The target was NusG from Tianweitania sediminis, a bacterial transcriptional antiterminator. The site of interest spread across strands, loops and helices, and it mixed aromatic and aliphatic side chains with charged ones.

The target sequence was: MSEPDRQWYVIRVDYRQEKVVENLLHDARIEGWLPMQKIEPKRRGGRKHQSDQPTFQIAWPGYMFVRVANRAHAWLGVAGVKHVRSVLGYNERPVPVSDDEIIRLRCLLEKDPDAGKAQALAFKLGQKVRIVDGPFASYSGTVDSVDEFRVWLEVAIFGRSTIVELDLAQVAKGR

The starting design, a minibinder of 73 residues, was: QLSERQLRRRVLRFLREMLEFELGEGGPVFAPTLLPDGGFEFRRVPRPETRRERRRIVREELREIEEFFFDDQ

The predicted pose of the binder on its target:
Amino acid sequence: MSEPDRQWYVIRVDYRQEKVVENLLHDARIEGWLPMQKIEPKRRGGRKHQSDQPTFQIAWPGYMFVRVANRAHAWLGVAGVKHVRSVLGYNERPVPVSDDEIIRLRCLLEKDPDAGKAQALAFKLGQKVRIVDGPFASYSGTVDSVDEFRVWLEVAIFGRSTIVELDLAQVAKGR
Amino acid sequence: QLSERQLRRRVLRFLREMLEFELGEGGPVFAPTLLPDGGFEFRRVPRPETRRERRRIVREELREIEEFFFDDQ
């Protein structure tokens, strides 16, 4: 069965061409996902005109996900799509993103971040927190350890789980 | 309630950090490459040779993204 060997991967695409790439991937029968962030409706004169219509923006410009088997013909198909630049990887191989991470990212995009809401006390081991500043801002992680000035989070970054060290001021409790 | 201004700030910060990571010492980025014999391999995307060149590339890409968010300016 070919479905069990298909995994998600991160590709880089030309800026402002993300929707074009999404359509081209669909036309080529390649499953793809362009992450979109829900934001406040755009104002016309400072007021919402359609209160039940959400506005969406590209969450990470230039980044998209594709679900393919890690085989030459699949990558030739992806590489043949106009505006696709590269694939993120390690050690000369593309790095897959787990289905669980894709689910977490979809859930993250469905929720508004709790900006600036940090409990002043301690972060507990295993607690989910959001990074609010620094190179990993807007990512969420799980507290691996903490001391009086630092927190070490387990963060999933494009399918790679890693421990990052942050100042306590760079994180906030969030969903 | 994520405003367009808040999203713009988050996006620009994220992209600066990711671009500096990808173009710097820490991040491999690979291009799928079709070989002349019809084969296929992943080749590392060329990196800028100097910190100055890297900063120029990052600045140009951030400017392009900022223009994307300024469609009503």

All structures and binding effects described here were computed, and only experiments could confirm them.

The first variant, Phe40Val, ranked higher than the starting design, which had no reliable placement on NusG. Val40, on the binder's second strand, settled against a helical patch formed by target Ala72, Trp75 and Leu76. Valine favors strands, and it probably fitted this patch more easily than the bulky ring. This became the working design.

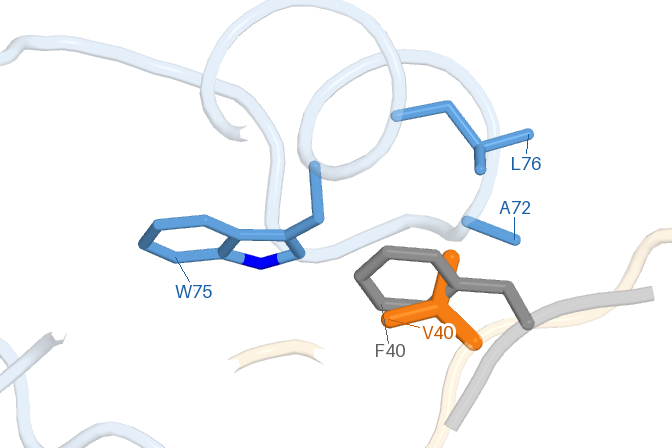
Phe40Val is shown with the old side chain in gray, the new one in orange, and target Ala72, Trp75 and Leu76 in blue. In every panel, a dashed line is a polar contact in that particular model; some don't hold up in repeat predictions, and the text doesn't count them.

Arg10Glu + Phe30Leu was expected to hurt and was set aside. In the binder's first helix, position 10 traded a hydrogen bond to target Gln37 for contact with target Leu108. On the first strand, Leu30 kept the backbone hydrogen bond to target Val87 but lost the ring's contact with Tyr90. The binder also shifted, and neither substitution could be blamed alone.

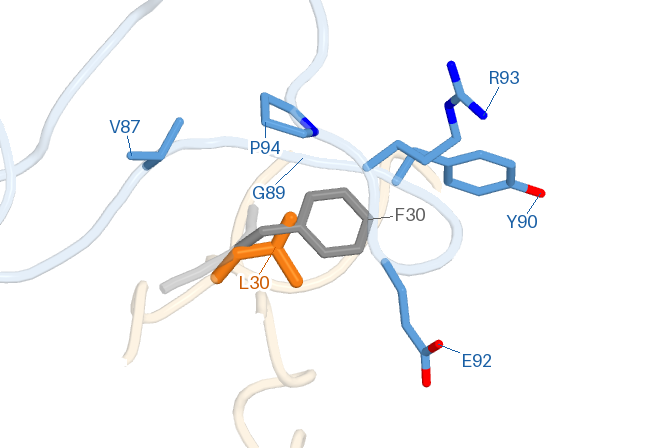
Phe30Leu is shown near target Val87, Tyr90 and Glu92, with the old binder laid onto the new pose.

With Glu22Tyr + Phe30Ile + Glu61Ala, the modelled interaction got far weaker. Binder Glu22 had formed a salt bridge with target Arg12 and a hydrogen bond to Tyr63, while binder Glu61 had hydrogen-bonded to target Tyr15. Removing both carboxylates and the Phe30 ring presumably disturbed several regions at once, and no dependable pose remained.

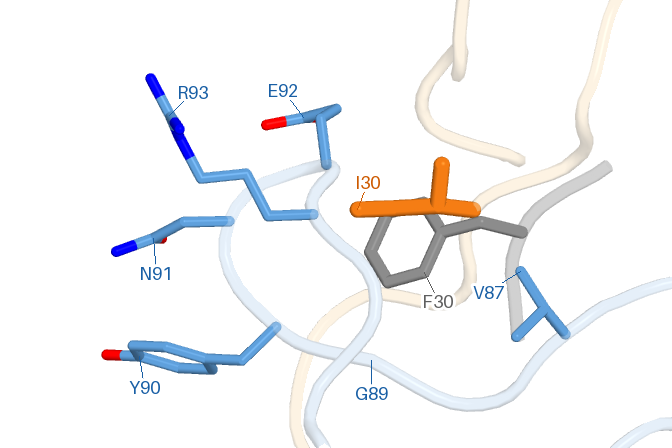
Phe30Ile is overlaid on the earlier pose, beside target Val87, Gly89, Tyr90 and Glu92.

Phe14Trp + Ile65Gln ranked lower than the working design, and its placement was uncertain. Binder Phe14 had rested against target Trp60, Tyr63, Gly134 and Pro135, and Ile65, in the binder's second helix, against target Tyr15 and Pro61. Either a larger ring or a polar amide in a hydrophobic contact could have been responsible.

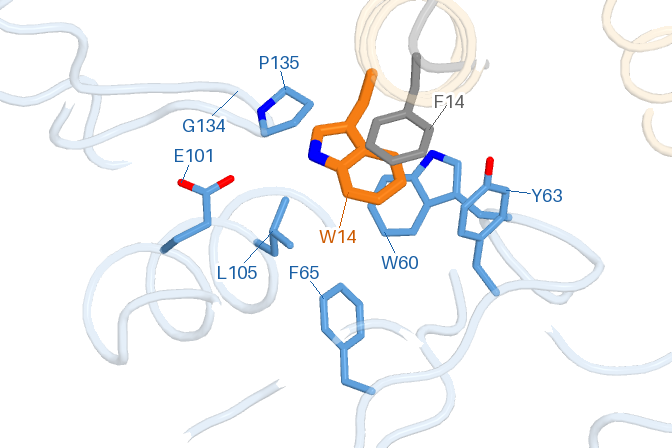
Phe14Trp appears among target Trp60, Tyr63, Gly134 and Pro135.

Leu7Val + Arg10Pro was expected to reduce affinity sharply. Binder Leu7 had reached target Gln37, Ile39 and Gln57, next to the hydrogen bond from binder Arg10. Valine has less reach and proline interrupts helical hydrogen bonding, so either might explain why the variant found no clear position.

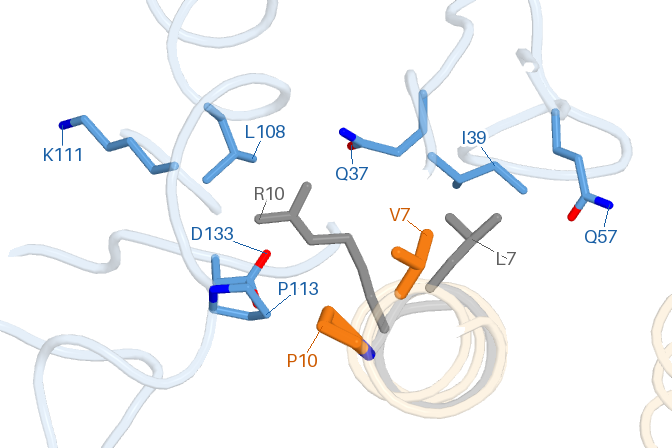
Leu7Val + Arg10Pro is overlaid on the earlier pose, near target Gln37, Ile39 and Gln57.

Leu34Pro + Phe68Tyr was expected to help, and both substitutions entered the working design. Each kept its target partner, Leu76 for position 34 and Arg16 for position 68. The new contacts came from binder Pro32, which now lay against target Trp75 and Val87. Pro34 may have shaped the first strand favorably, although its effect was not separated from the tyrosine's.

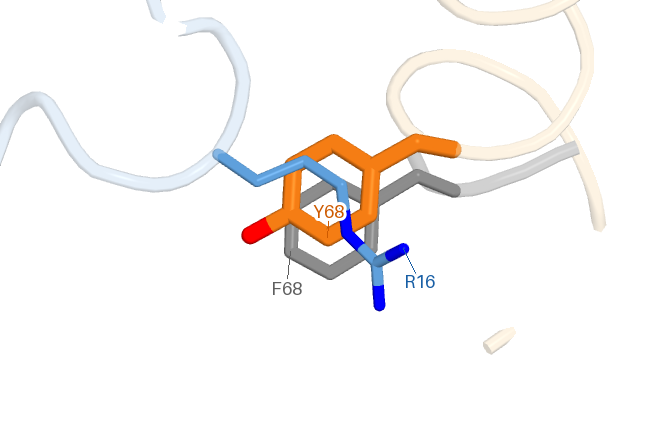
Phe68Tyr is shown beside target Arg16.

Leu15Pro + Glu25Gly ranked far lower and could not be placed with confidence. Binder Leu15 had touched target Pro61 and Tyr63, whereas Glu25, in a binder loop, had no lasting partner. A proline within the first helix was the likelier culprit, though glycine could also have loosened the loop.

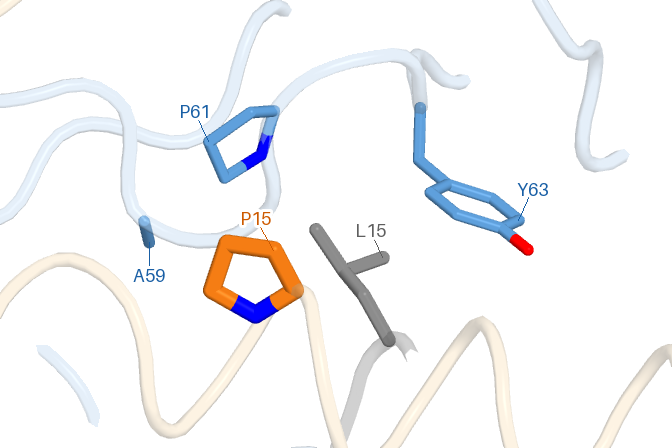
Leu15Pro appears with target Ala59, Pro61 and Tyr63.

A large loss of affinity was predicted for Gln1Lys + Phe42Lys, which lacked a reliable pose. Binder Gln1 had contacted target Glu40 and Asp112, and Phe42, on the binder's second strand, had covered target Trp75, Val87, Glu92 and Pro94. A flexible, charged lysine seemed a poor replacement for a ring on that largely nonpolar surface.

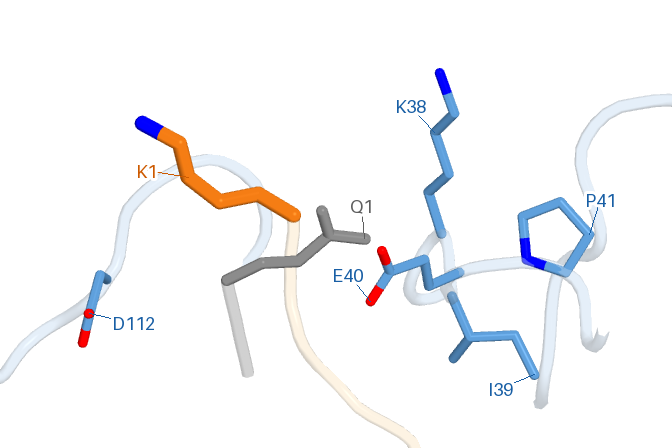
Gln1Lys is shown near target Lys38, Glu40 and Asp112.

Phe14Val, on its own, made the modelled interaction much weaker. The phenylalanine had bridged target Trp60, Tyr63, Pro135 and Phe136. Valine kept only Trp60 from this group and picked up Leu105, as the binder shifted and lost contacts at its amino terminus. The target's aromatic cluster apparently needed a larger side chain.

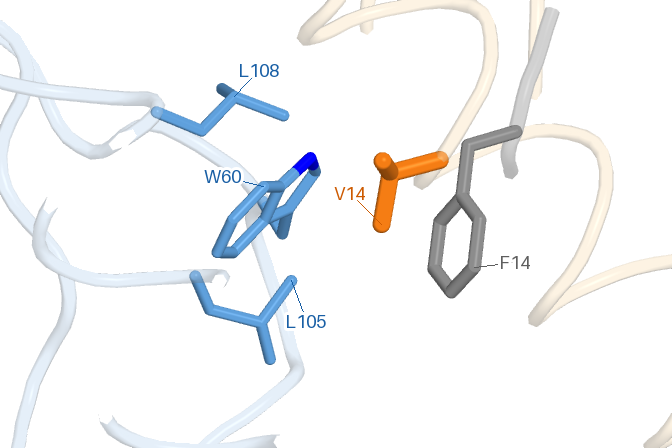
Phe14Val is shown near target Trp60, Leu105 and Leu108, with the old binder laid onto the new pose.

Gly26Asp + Phe69Leu was expected to enhance affinity and was carried forward. Binder loop position 26 gave up a backbone hydrogen bond to target Arg160. In the second helix, Leu69 lost target Ile58, kept Gln57 and Pro61, and added a backbone hydrogen bond to Gln57. Its neighbor Tyr68 gained contact with target Tyr15 and a hydrogen bond to Glu18, suggesting that a better-seated helix outweighed the losses.

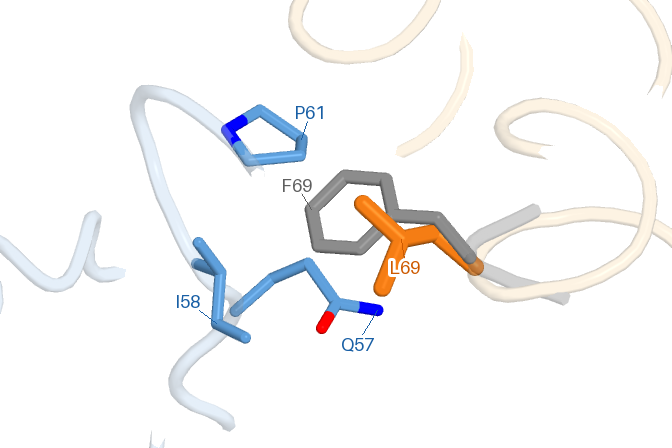
Phe69Leu appears beside target Gln57, Ile58 and Pro61.

Gly39Leu + Phe42Val was expected to hurt badly, and no convincing pose emerged. Binder Gly39 had only grazed target Ala72 and Leu76, so leucine may have crowded that spot. Meanwhile, valine probably could not span the surface from target Trp75 to Pro94 as the ring had.

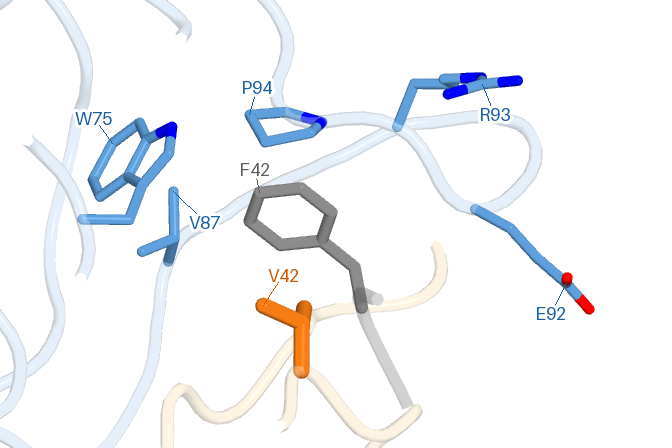
Phe42Val is shown with target Trp75, Val87, Glu92 and Pro94.

Arg10Pro + Glu17Arg ranked far below the working design. Binder Arg10 had been only brushing target Gln37 and Leu108, and proline held no steady contact. Position 17, previously unengaged, now met target Glu165 and hydrogen-bonded to the backbone of Ile163. However, binder Leu2 lost its backbone pairing with target Glu40, perhaps because proline distorted the first helix.

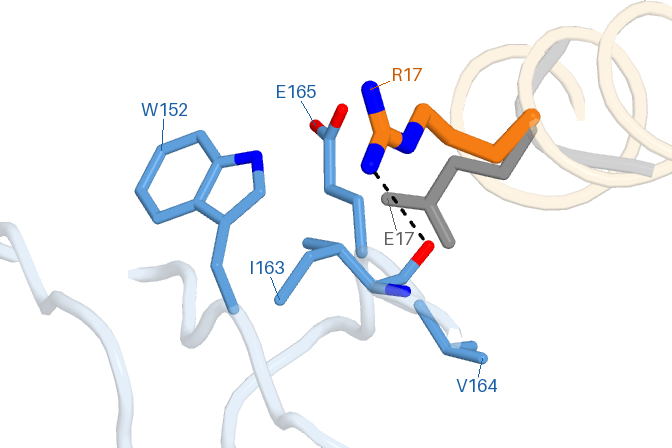
Glu17Arg is shown near target Ile163 and Glu165, with the old binder laid onto the new pose.

The modelled interaction got stronger with Gln1Met + Phe14Trp + Gln73Glu, which became the working design. Met1 kept target Ile39 and Glu40, lost Lys38 and made a backbone hydrogen bond to Asp112. Trp14 retained target Trp60 and Tyr63 and also reached Pro135, while position 73 stayed out of the interface. No single substitution could take the credit, but tryptophan was tolerated here, which pointed toward Ile65Gln as the trouble in the earlier pairing.

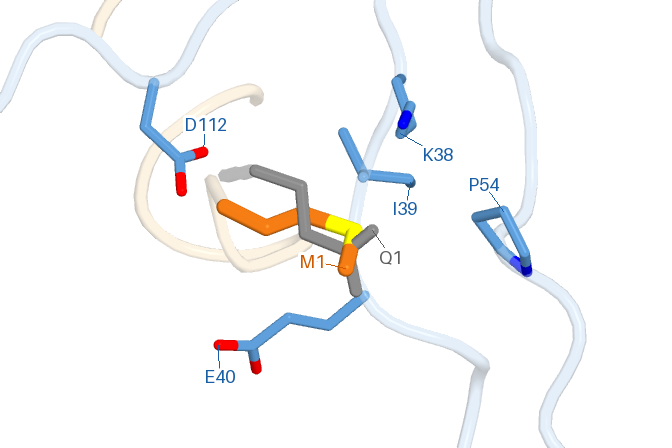
Gln1Met is shown near target Ile39, Glu40 and Asp112, with the old binder laid onto the new pose.

Glu4Asp + Met18Arg was expected to reduce affinity greatly, and its pose was unresolved. In the binder's first helix, Glu4 had only skimmed target Ile39 and Lys42, but Met18 had nestled against target Tyr63 and Phe136. Bringing a charge into that hydrophobic contact was a plausible cost.

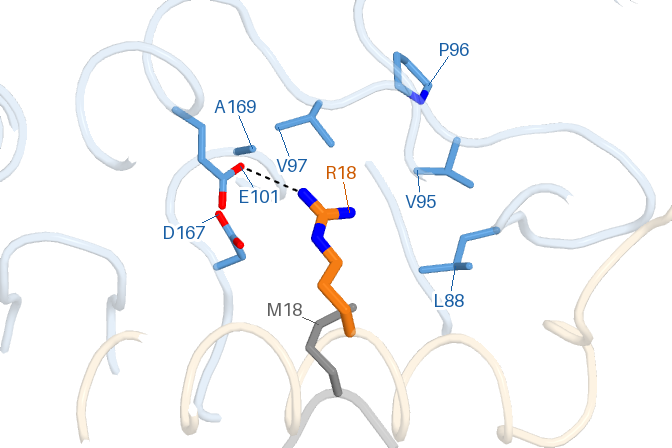
Met18Arg appears with target Leu88, Val95, Pro96 and Val97.

Glu4Asp + Leu7Val also ranked far lower. Asp4 did contact target Ile39, but Val7 retained only a faint touch on target Gln37, and binder Met1 and Leu2 lost packing too. Leucine's length and its preference for helices may have helped hold this end of the binder in place.

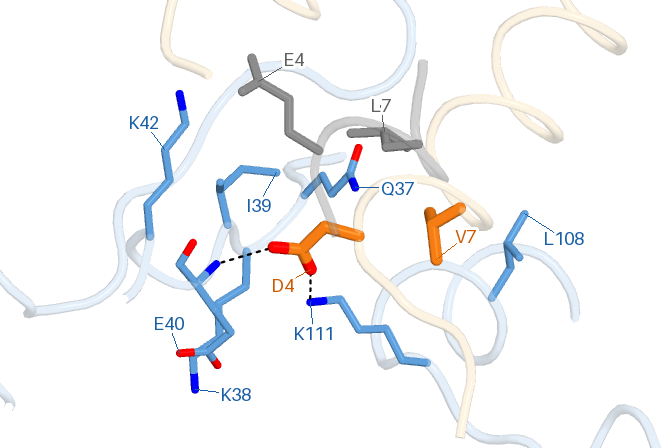
Glu4Asp + Leu7Val is shown near target Gln37, Ile39 and Lys42.

For Glu4Asp + Glu17Arg, the modelled interaction was much weaker. Position 4 remained marginal, and Arg17 found no steady partner, although it removed a like-charge approach to target Glu165. Binder Leu2 lost contact with target Gln37, but these small changes did not explain so large a drop.

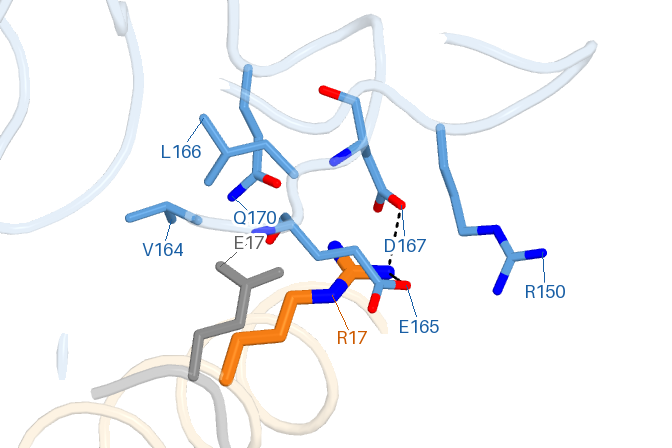
Glu17Arg appears near target Arg150, Glu165 and Asp167.

Leu7Val + Met18Arg + Phe30Leu was expected to hurt considerably. In a shifted pose, Val7 lost target Ile39 and Gln57, Arg18 left target Tyr63 and Phe136, and Leu30 lost target Tyr90 while keeping its backbone bond to Val87. That backbone pairing was apparently insufficient to offset the lost side-chain packing.

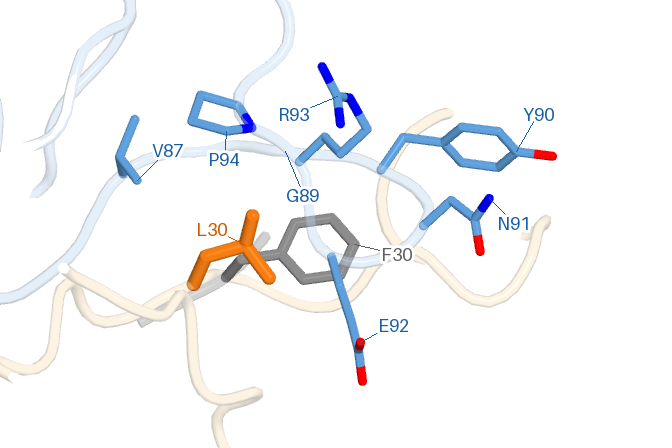
Phe30Leu is shown beside target Val87, Gly89, Tyr90 and Glu92.

The best design overall therefore carried Gln1Met + Phe14Trp + Gly26Asp + Leu34Pro + Phe40Val + Phe68Tyr + Phe69Leu + Gln73Glu. It ranked far higher than the start and had a confidently predicted interface.

Its sequence was: MLSERQLRRRVLRWLREMLEFELGEDGPVFAPTPLPDGGVEFRRVPRPETRRERRRIVREELREIEEYLFDDE

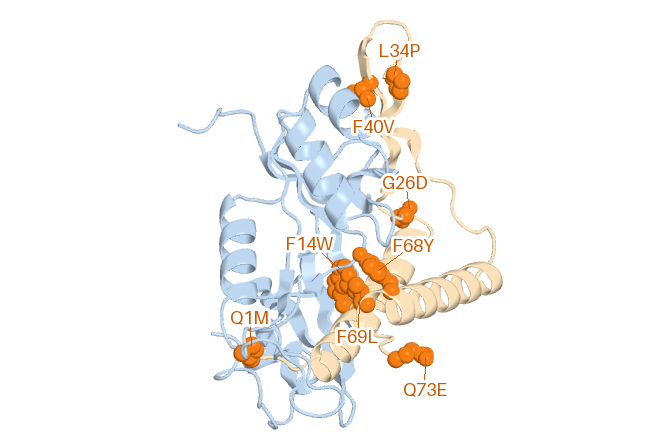
The whole final complex is shown with the target in pale blue, the binder in pale orange, and side chains that differ from the start as orange spheres.

Taken together, the predictions favored a binder that joined backbone hydrogen bonding to well-sized hydrophobic side chains. Binder Leu2, Pro28 and Phe30 paired with the backbones of target Glu40, Gly89 and Val87, respectively. Around target Trp75 and Leu76, the preferred arrangement was a compact valine at binder position 40, a phenylalanine at 42 and prolines at 32 and 34. The cluster around target Trp60 and Tyr63 called for a large aromatic at binder position 14, with methionine at 18. Leucines at 7 and 69, isoleucine at 65 and a ring at 30 extended the packing. Polar support came from binder Glu22 with target Arg12, binder Glu61 with target Tyr15, and binder Tyr68 with target Glu18.

The predictions disfavored variants with prolines in the first helix, smaller side chains at 7, 14, 30 or 42, positive charges at 18 or 42, or glutamine at 65. Aspartate at 4 and arginine at 17 also appeared only in variants that ranked far lower. Only positions 14 and 40 were changed in isolation, so the firmest predicted preferences were a large ring at the former and valine rather than phenylalanine at the latter.